# In silico replacements in an antibody Fv against a coiled coil domain-containing protein

Target (its residues carry no prefix below), coiled coil domain-containing protein from Gemmatimonadota: MDWKAKFQDVLTDLERERDELRVRMHLAKAEARDELAKLDEKLDELRFRAGAARTEAKSAMGEIGEAAGRLADEIREGYDRVRKTL

Starting antibody Fv (heavy chain H:, light chain L:, each numbered sequentially): VH: QVQLVQSGAEVKETGESLNISCKVSGNIFTSPRLSWVRQMPGNGLEWMGRIGINSSLTNYRPSFQGHVTISADKSTSTAYLQWRSLKASDTAMYYCARYQLFRVGGFFSRGSFDIWGQGTMVTVSS VL: EIVMTQSPLTLPVTPGAPASISCRSSQSLVYIDGNSYLDWYLQKPGQSPQLLIYLVSNRFSGVPDRFSGSGSGTDFTLKISRVEAEDVGVYYCMQTLASPDFGQGTRLEIK

Folding the sequences together gives this model.
Amino acid sequence: MDWKAKFQDVLTDLERERDELRVRMHLAKAEARDELAKLDEKLDELRFRAGAARTEAKSAMGEIGEAAGRLADEIREGYDRVRKTL
Amino acid sequence: QVQLVQSGAEVKETGESLNISCKVSGNIFTSPRLSWVRQMPGNGLEWMGRIGINSSLTNYRPSFQGHVTISADKSTSTAYLQWRSLKASDTAMYYCARYQLFRVGGFFSRGSFDIWGQGTMVTVSS
Amino acid sequence: EIVMTQSPLTLPVTPGAPASISCRSSQSLVYIDGNSYLDWYLQKPGQSPQLLIYLVSNRFSGVPDRFSGSGSGTDFTLKISRVEAEDVGVYYCMQTLASPDFGQGTRLEIK
């Protein structure tokens, strides 16, 4: 499968989680809202990383993909933590 | 409405330090990402770097990495651009700009600079 | 880093006439979602830049409909159907696929 398609699926899933949590944000305590704000910024950085991967040489793609995967997992775990507090 | 208010013009000498600021008035539910953009006299726009106000995650254009520091104070919603030692070539107008995501086709775009500060003129004499 | 090349660099225009500004990127601006990430900005004399067009063809709030954007991939165009005196200034394209890069600017002048 095309790494482009895999990355798009990950981003789509994370954006869906973000949108679902934003609907419930009025229930969130201050700590959870702060975490959501940080996760929004991390998700934006993940989007830039996908764009940067398209502009990088092929030899750097492996390292970019691994770092992006770790960031995506970190974001997903963050959303899970916030969800548990709602 | 959201506004970006920058600190006033600066006249400095080579080797001096400088800290200029960009204060965001705005919605605490939106995670502002601020960029600094340089415009040297008679020249175009040059993106220097960005910061997420809440995370302090920074990204620099490589040519500026190590020369400037971008930082933020979340409690005041203020971003900073700092030089430890100014050069004459740092003479320029400096803008801060908010990087705002827009929805297109059900997704947020990667963002655009929808709000700009008024600019801070920095003049460095040798 | 993506090199953004604008042409022309200076564009003298008679009031009421159309204007066209070209922007070319050194690499495709197509993101994984299929969209091209290209903005247009205007800096009027003595002012900060302002957003005109985002995602190639979407007019920002308050931008007159005489402004239109088109293109994809590496070739983009900003058009002004009927230039007005208030349109003078420097027009910049900017890629947002990665860390932003601006074009060198096109100065629109009334002759």

None of the binders described here has been made or assayed; the structures are computed, and every effect on binding is a prediction.

## H:Y99R + H:F102L

Measured against the template, here the starting design, the mutant H:Y99R + H:F102L is predicted to weaken binding. Both positions lie in CDR-H3, and neither has a steady target contact before or after replacement. The one recorded loss is nearby, where H:Phe108 no longer packs against Arg18. The direct contacts therefore leave the result largely unexplained. The template is unchanged.

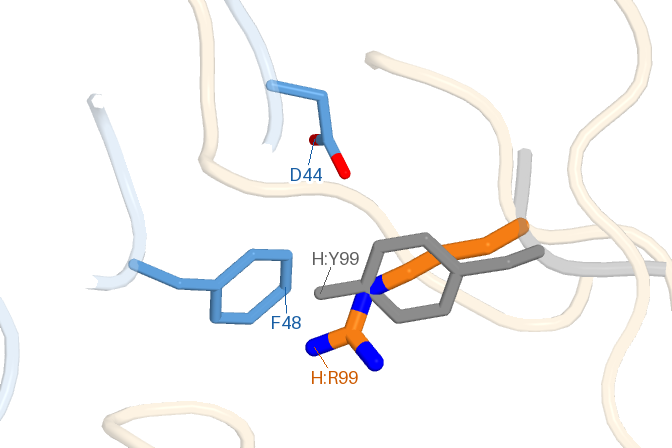
Close-up of H:Y99R, with the old side chain in gray, the new one in orange and target residues Asp44 and Phe48 in blue. Here and below, any dashes link polar atoms that lie close in one sampled model; the discussion ignores those that don't recur across predictions.

## H:R33K + H:R103A

The mutant H:R33K + H:R103A underperforms the template in silico. In the template, H:Arg33 of CDR-H1 forms a salt bridge with Asp44, hydrogen-bonds to the backbone of Asp40 and packs against Glu41 and Asp44. H:Arg103 of CDR-H3 forms a salt bridge with Asp19. Alanine has no charge to replace the second of these, which may contribute. The mutant's placement is too uncertain for its new contacts to be read, and the two effects cannot be separated. The template stays the same.

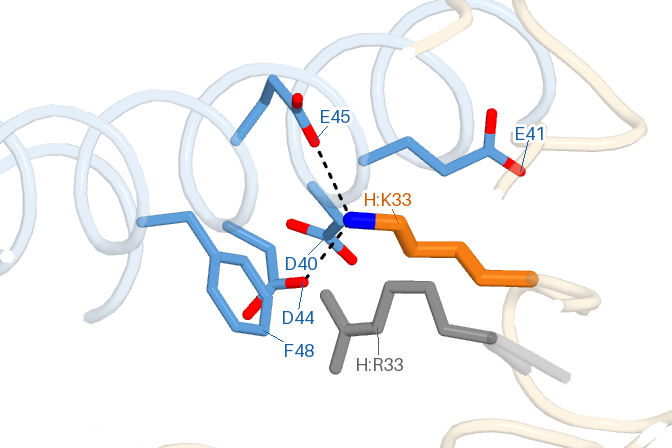
Close-up of H:R33K, with target residues Asp40, Glu41, Asp44, Glu45 and Phe48.

## H:R33K + H:N54V + L:A98G

The mutant H:R33K + H:N54V + L:A98G is also predicted to bind less well than the template. H:Asn54, in CDR-H2, packs against Ala37 and Lys38 and hydrogen-bonds to Glu41 through both backbone and side chain. Valine's nonpolar side chain cannot make the side-chain hydrogen bond, a likely cost. L:Ala98, in CDR-L3, has only light contact with Phe48, Gly51 and Ala52. No reliable placement emerges for the mutant, so the share of each replacement stays open. None is carried forward.

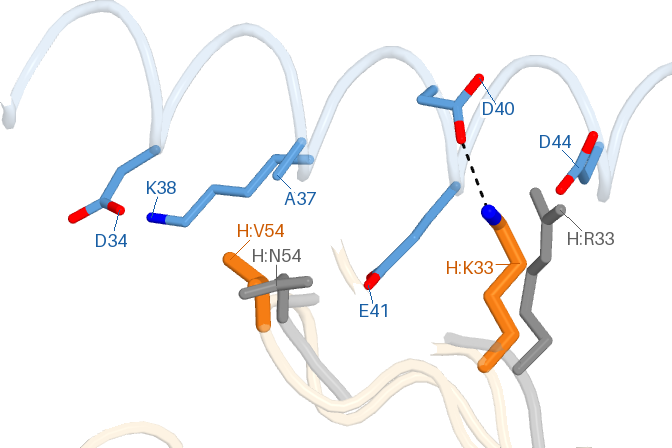
Close-up of H:R33K and H:N54V, with target residues Asp34, Ala37, Lys38, Asp40, Glu41 and Asp44.

## L:Y31F + L:S99Y

The mutant L:Y31F + L:S99Y outperforms the template in silico and becomes the new template. In CDR-L1, L:Tyr31 gives up its hydrogen bond to the backbone of Arg47, but phenylalanine still packs against Ala50 and Gly51 and adds Leu11 and Arg47. In CDR-L3, L:Ser99 only grazes Phe48, whereas tyrosine packs against it and hydrogen-bonds to Glu45. The larger aromatic surface at L:99 plausibly helps, although the gain belongs to the pair. Elsewhere, H:Arg50 adds a salt bridge with Asp44.

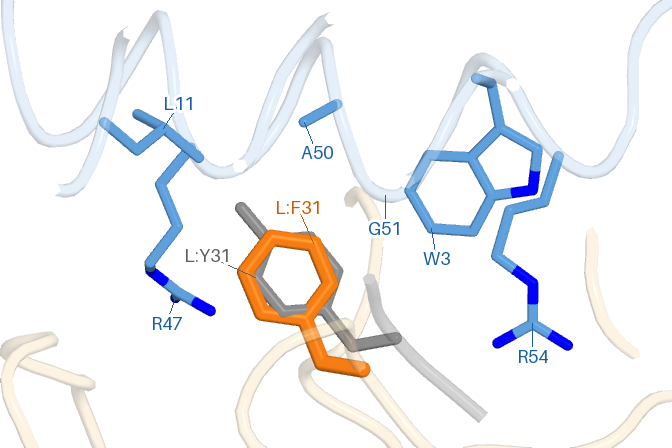
Close-up of L:Y31F, with target residues Trp3, Leu11, Arg47, Ala50, Gly51 and Arg54.

## H:F102L + H:F107Y

Against this template, the mutant H:F102L + H:F107Y is predicted to weaken binding. Both replacements are in CDR-H3. Position H:102 has no steady target contact with either side chain, and H:107 touches Glu15 only lightly in both forms. The changes appear around them: H:Phe108 trades packing on Leu11 and Glu15 for Asp19, and L:Ala98 loses its packing on Ala52. Exchanging a nonpolar neighbor for a charged one may be unfavorable for H:Phe108. The template is retained.

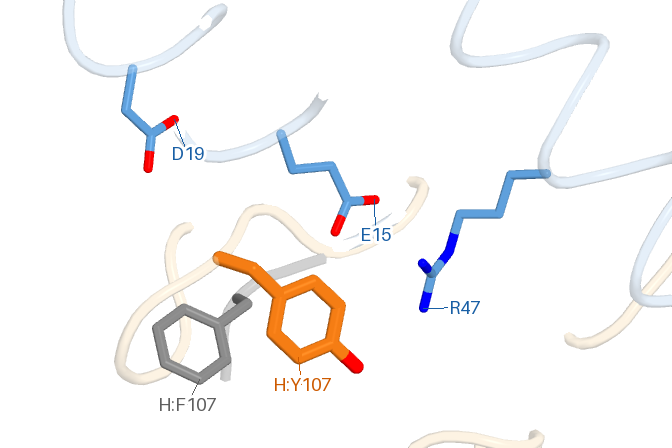
Close-up of H:F107Y, with target residues Glu15, Asp19 and Arg47.

## H:R50Q + H:L101A

The mutant H:R50Q + H:L101A falls short of the template in the predictions. H:Arg50, in CDR-H2, forms salt bridges with Asp44 and Glu45 and packs against Phe48; glutamine leaves only light contact with Glu45 and Phe48. In CDR-H3, H:Leu101 goes from grazing Arg18 and Asp44 to no steady contact. Loss of positive charge beside two acidic residues is a probable contributor, but H:L101A is not isolated from it. The template is unchanged.

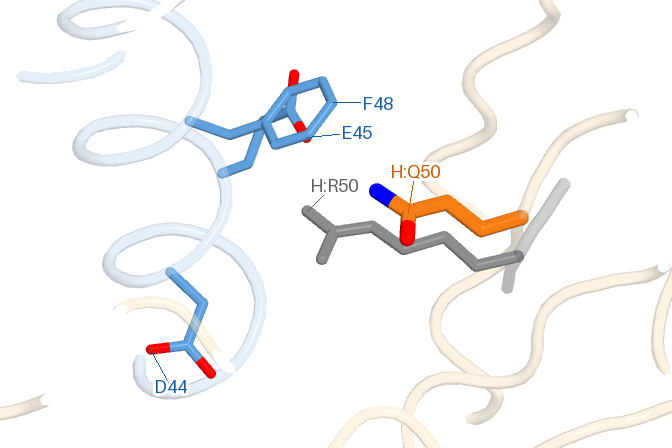
Close-up of H:R50Q, with target residues Asp44, Glu45 and Phe48.

## H:P32L + H:R33I

The mutant H:P32L + H:R33I is predicted to strengthen binding relative to the template, and both CDR-H1 replacements are carried forward. H:Pro32 only brushes Glu41, while leucine's backbone hydrogen-bonds to it. H:Arg33 loses its side-chain hydrogen bond to the backbone of Asp40, yet isoleucine keeps the packing on Glu41 and Asp44. The new backbone hydrogen bond may offset the one lost, though the two replacements are not tested apart.

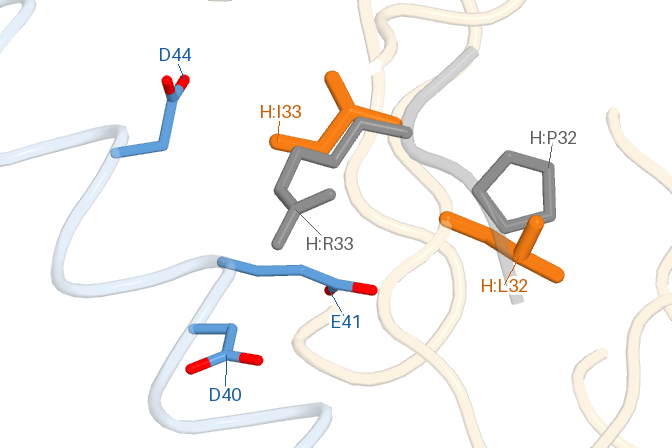
Close-up of H:R33I and H:P32L, with target residues Asp40, Glu41 and Asp44.

## H:F107Y + L:T96D

The mutant H:F107Y + L:T96D outperforms the template in silico and replaces it. The contacts do not readily explain why. In CDR-H3, H:Phe107 packs against Glu15, and tyrosine shows no steady contact in its place. In CDR-L3, L:96 touches nothing steadily as either threonine or aspartate. Around them, H:Trp47 gains packing on Phe48 and the backbone of L:Ser28 hydrogen-bonds to Arg54, while L:Leu97 loses its packing on Gly51.

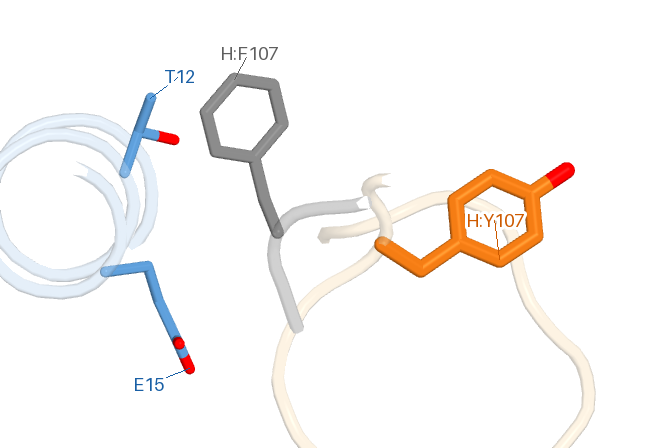
Close-up of H:F107Y, with target residues Thr12 and Glu15.

## H:N54H + H:F108Q + L:Y99S

The mutant H:N54H + H:F108Q + L:Y99S underperforms the template in silico. Histidine at H:54 preserves the packing on Ala37, Lys38 and Glu41 and the hydrogen bonds to Glu41. H:Phe108 packs against Leu11, Thr12 and Glu15, but glutamine only skims Gln8 and Glu15. L:Tyr99 packs against Phe48, which serine barely reaches. Reduced aromatic packing at the last two positions is a reasonable suspect, without showing which matters more. The template stays in place.

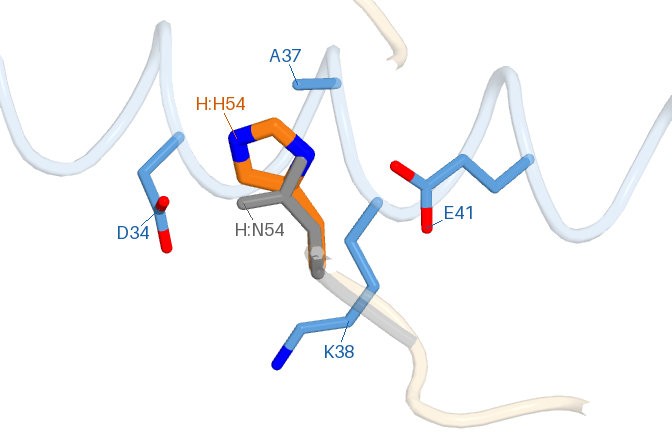
Close-up of H:N54H, with target residues Asp34, Ala37, Lys38 and Glu41.

## H:Y99R + H:F102L in the updated template

Introduced into the current template, the mutant H:Y99R + H:F102L is again predicted to weaken binding. This time H:Tyr99 has a contact to lose, its packing on Asp44, and arginine makes no steady contact despite its opposite charge. H:102 remains without one. H:Ser109 also loses its hydrogen bonds to Glu15 and its backbone hydrogen bond to Arg47, while H:Ser31 gains packing on Ala37 and Glu41. The losses may outweigh those gains. Neither replacement is kept.

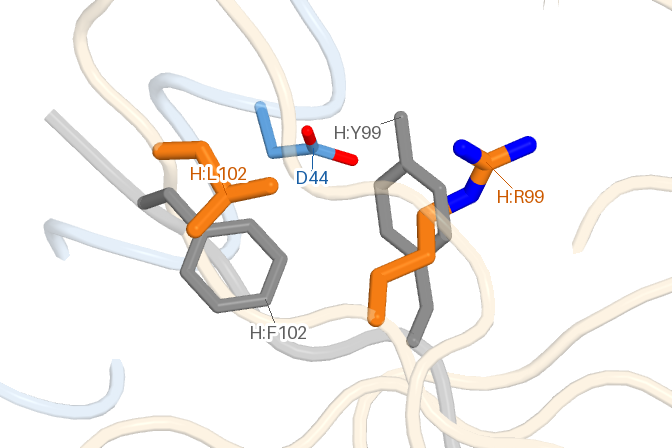
Close-up of H:Y99R and H:F102L, with target residue Asp44.

## H:S109K + L:F31G

For the mutant H:S109K + L:F31G, the predicted loss of binding relative to the template is large. H:Ser109, in CDR-H3, hydrogen-bonds to Glu15, Arg18 and the backbone of Arg47 in the template's model; only a backbone hydrogen bond to Arg47 remains with lysine. L:Phe31 packs against Ala50 and Gly51, and glycine has no side chain with which to do so. Losing that aromatic surface probably hurts, but H:S109K may share the blame. The template is unchanged.

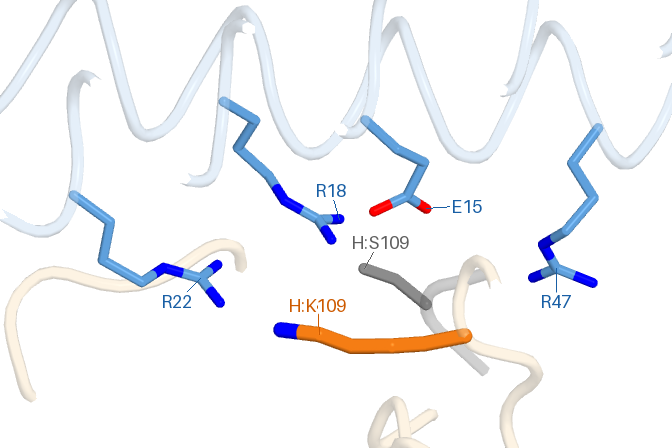
Close-up of H:S109K, with target residues Glu15, Arg18, Arg22 and Arg47.

## H:S31G + H:F108G + H:S109G

The mutant H:S31G + H:F108G + H:S109G is predicted to bind better than the template, and all three replacements are carried forward. In CDR-H1, the backbone of H:Gly31 hydrogen-bonds to Asp40, which serine only grazes. In CDR-H3, H:108 gives up its packing on Leu11, Thr12 and Glu15, and H:109 keeps just its backbone hydrogen bond to Arg47. H:Tyr107 now packs against Thr12 and Glu15, perhaps compensating for part of the lost phenylalanine surface. The gain belongs to the set.

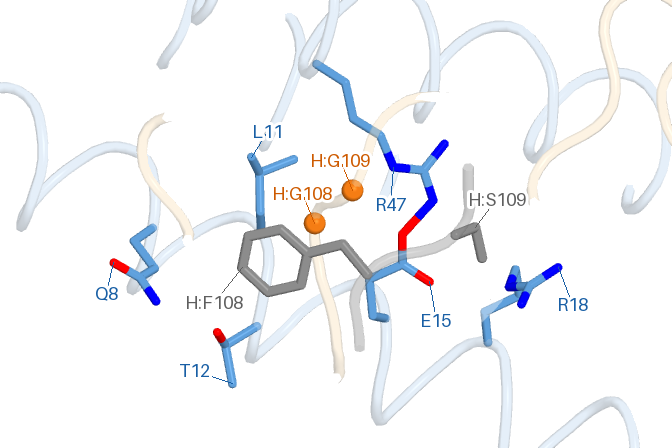
Close-up of H:F108G and H:S109G, with target residues Gln8, Leu11, Thr12, Glu15, Arg18 and Arg47.

## H:T30M + L:D33W

The mutant H:T30M + L:D33W is predicted to weaken binding relative to the template, even though both new side chains gain contacts. Methionine at H:30, in CDR-H1, packs against Arg22. Tryptophan at L:33, in CDR-L1, packs against Gln8 and Leu11 and hydrogen-bonds to Thr12, where aspartate only grazes Gln8. H:Tyr107 loses its hydrogen bond to Asp19, but that alone does not settle the cause. The template is retained.

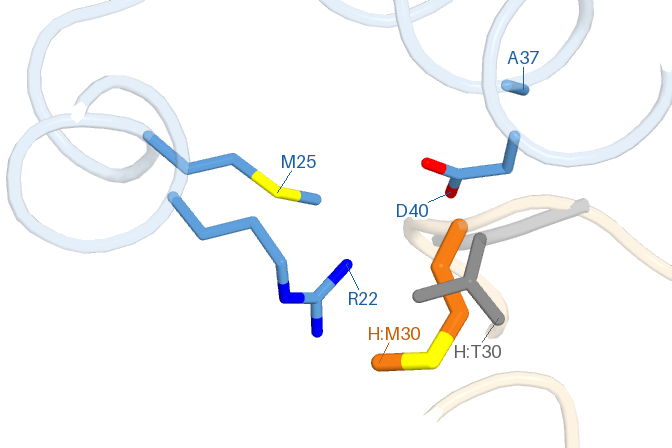
Close-up of H:T30M, with target residues Arg22, Met25, Ala37 and Asp40.

## H:L101Y + H:R110I

The mutant H:L101Y + H:R110I underperforms the template by a wide margin in silico. Both positions are in CDR-H3. H:Leu101 only skims Arg47, but H:Arg110 forms a salt bridge with Asp44 and packs against Arg47. Isoleucine cannot keep the salt bridge, a likely part of the loss. The mutant has no dependable modelled placement, and the effect of tyrosine at H:101 is not separated. The template does not change.

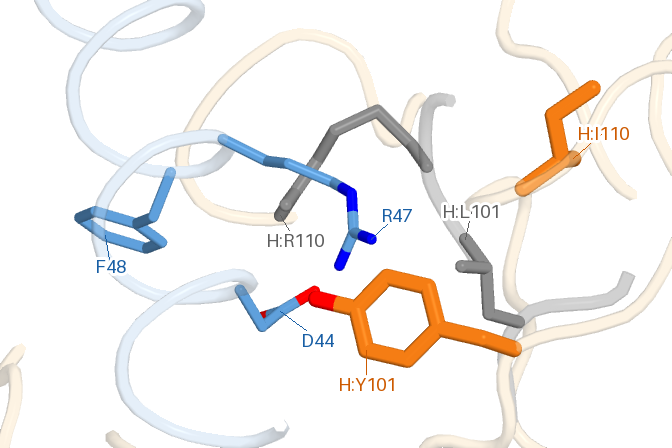
Close-up of H:L101Y and H:R110I, with the mutant laid onto the earlier design's pose and target residues Asp44, Arg47 and Phe48.

## H:L32R + H:R103Q + L:I32T

The mutant H:L32R + H:R103Q + L:I32T is predicted to bind less well than the template. Arginine at H:32 retains the backbone hydrogen bond to Glu41. H:Arg103 loses salt bridges with Glu15 and Asp19, and glutamine finds no steady contact. L:Ile32, in CDR-L1, packs against Trp3, Lys4, Phe7 and Gln8; threonine keeps only Gln8, adding a hydrogen bond. The lost charge pairing at H:103 offers one plausible reason, alongside the reduced packing at L:32. Nothing is carried forward.

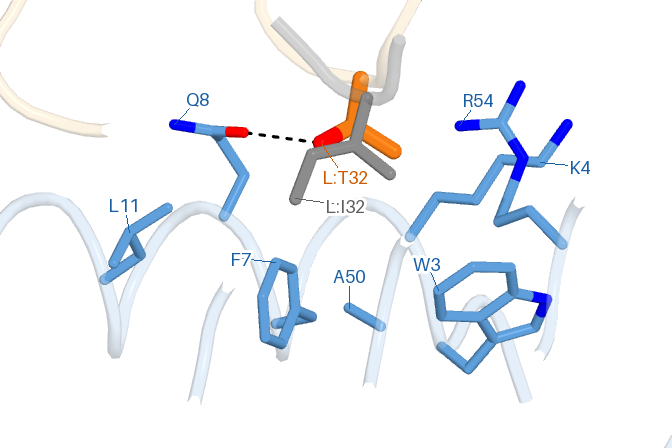
Close-up of L:I32T, with target residues Trp3, Lys4, Phe7, Gln8, Leu11, Ala50 and Arg54.

## H:F29D + H:N54T

The mutant H:F29D + H:N54T underperforms the template in silico. In CDR-H1, H:Phe29 barely meets Met25, while aspartate packs against it and gains a backbone hydrogen bond to Arg22. Threonine at H:54 keeps the hydrogen bonds to Glu41 but packs only on Lys38, losing Ala37 and Glu41. That reduced packing may matter, but H:F29D is an equally open explanation. The template stays as it is.

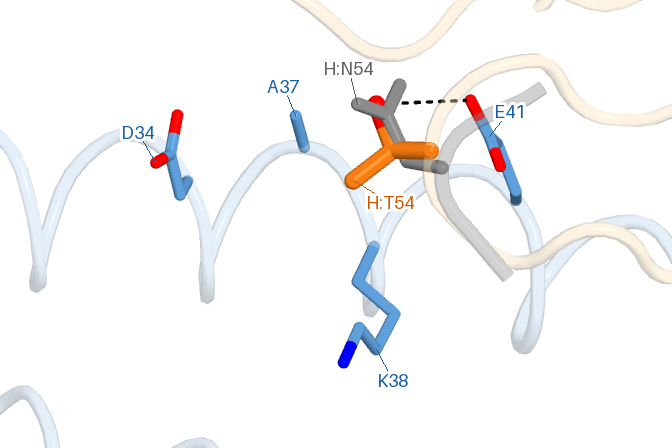
Close-up of H:N54T, with target residues Asp34, Ala37, Lys38 and Glu41.

## H:N54V + L:I32G

The mutant H:N54V + L:I32G is predicted to weaken binding compared with the template. Valine at H:54 keeps the backbone hydrogen bond to Glu41 and packing on Lys38 and Glu41, but loses the side-chain hydrogen bond and the contact with Ala37. Glycine at L:32 merely grazes Gln8, abandoning Trp3, Lys4 and Phe7. Removing the whole nonpolar side chain there is a likely cost. H:Arg103 also loses its salt bridges, so the cause is shared at best. The template is unchanged.

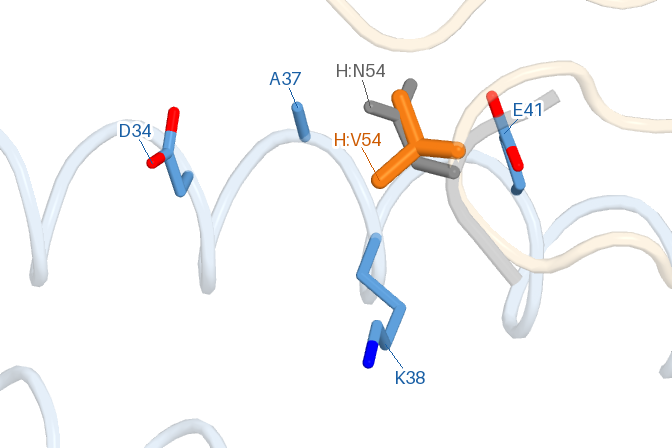
Close-up of H:N54V, with target residues Asp34, Ala37, Lys38 and Glu41.

## H:G52N + H:R103K + L:F31I

The mutant H:G52N + H:R103K + L:F31I is predicted to bind far less well than the template. H:Gly52, in CDR-H2, only touches Glu41 lightly. H:Arg103 forms salt bridges with Glu15 and Asp19, and L:Phe31 packs against Ala50 and Gly51. Lysine preserves the positive charge and isoleucine remains nonpolar, so gross chemistry does not explain the size of the drop. With no trustworthy placement for the mutant, the cause remains unresolved. The template is kept.

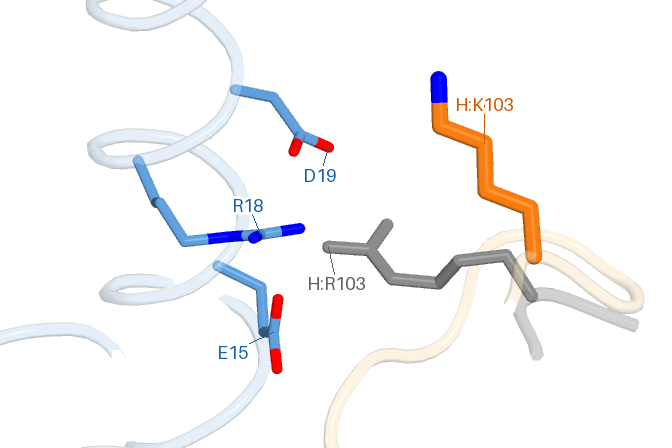
Close-up of H:R103K, with the mutant laid onto the earlier design's pose and target residues Glu15, Arg18 and Asp19.

## Final design

The best design overall is the H:S31G + H:F108G + H:S109G mutant, which also carries L:Y31F, L:S99Y, H:P32L, H:R33I, H:F107Y and L:T96D. It is predicted to bind far more strongly than the starting design, and its modelled interface is confident.

Final antibody Fv: VH: QVQLVQSGAEVKETGESLNISCKVSGNIFTGLILSWVRQMPGNGLEWMGRIGINSSLTNYRPSFQGHVTISADKSTSTAYLQWRSLKASDTAMYYCARYQLFRVGGYGGRGSFDIWGQGTMVTVSS VL: EIVMTQSPLTLPVTPGAPASISCRSSQSLVFIDGNSYLDWYLQKPGQSPQLLIYLVSNRFSGVPDRFSGSGSGTDFTLKISRVEAEDVGVYYCMQDLAYPDFGQGTRLEIK

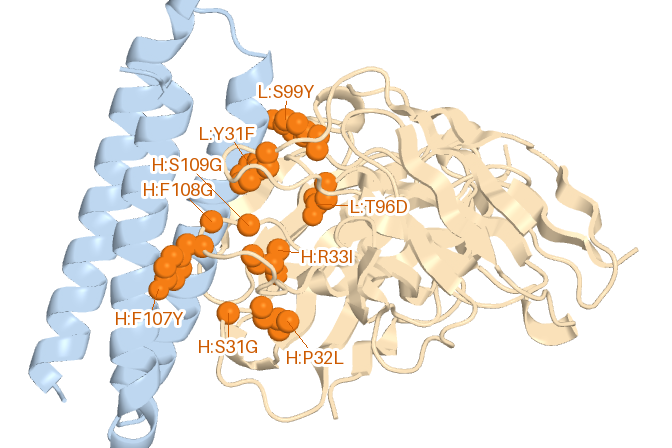
The whole final complex, with the target in pale blue, the binder in pale orange and the side chains that differ from the start as orange spheres.

## What this target wants from a binder

The predictions favor a binder that meets the acidic stretch Asp40, Glu41, Asp44 and Glu45 with hydrogen bonds and well-placed positive charge. H:Asn54 suits Glu41 and its neighbors: mutants with valine or threonine there fare worse, as does one with histidine that keeps the contacts, always alongside other replacements. Arginine is favored at H:50 and H:110. At H:33, however, isoleucine is accepted together with H:P32L, so a charge is not needed at every position facing this stretch.

Arginine at H:103 pairs with Glu15 and Asp19. Alanine, glutamine and lysine all appear there in weaker mutants, though never alone.

The light chain favors nonpolar and aromatic surface: phenylalanine at L:31 against Ala50 and Gly51, isoleucine at L:32 against Trp3 and Phe7, and tyrosine at L:99 against Phe48. Small or more polar substitutes at L:32 and L:99 coincide with weaker predictions, as do glycine and isoleucine at L:31.

In CDR-H3, bulk is not always an advantage. Glycines at H:108 and H:109 are accepted with H:S31G, while glutamine at H:108 and lysine at H:109 occur in weaker mutants. H:Y99R + H:F102L is best avoided as a pair, having lost ground in two templates. Added contacts are not a sufficient guide either, as H:T30M + L:D33W shows.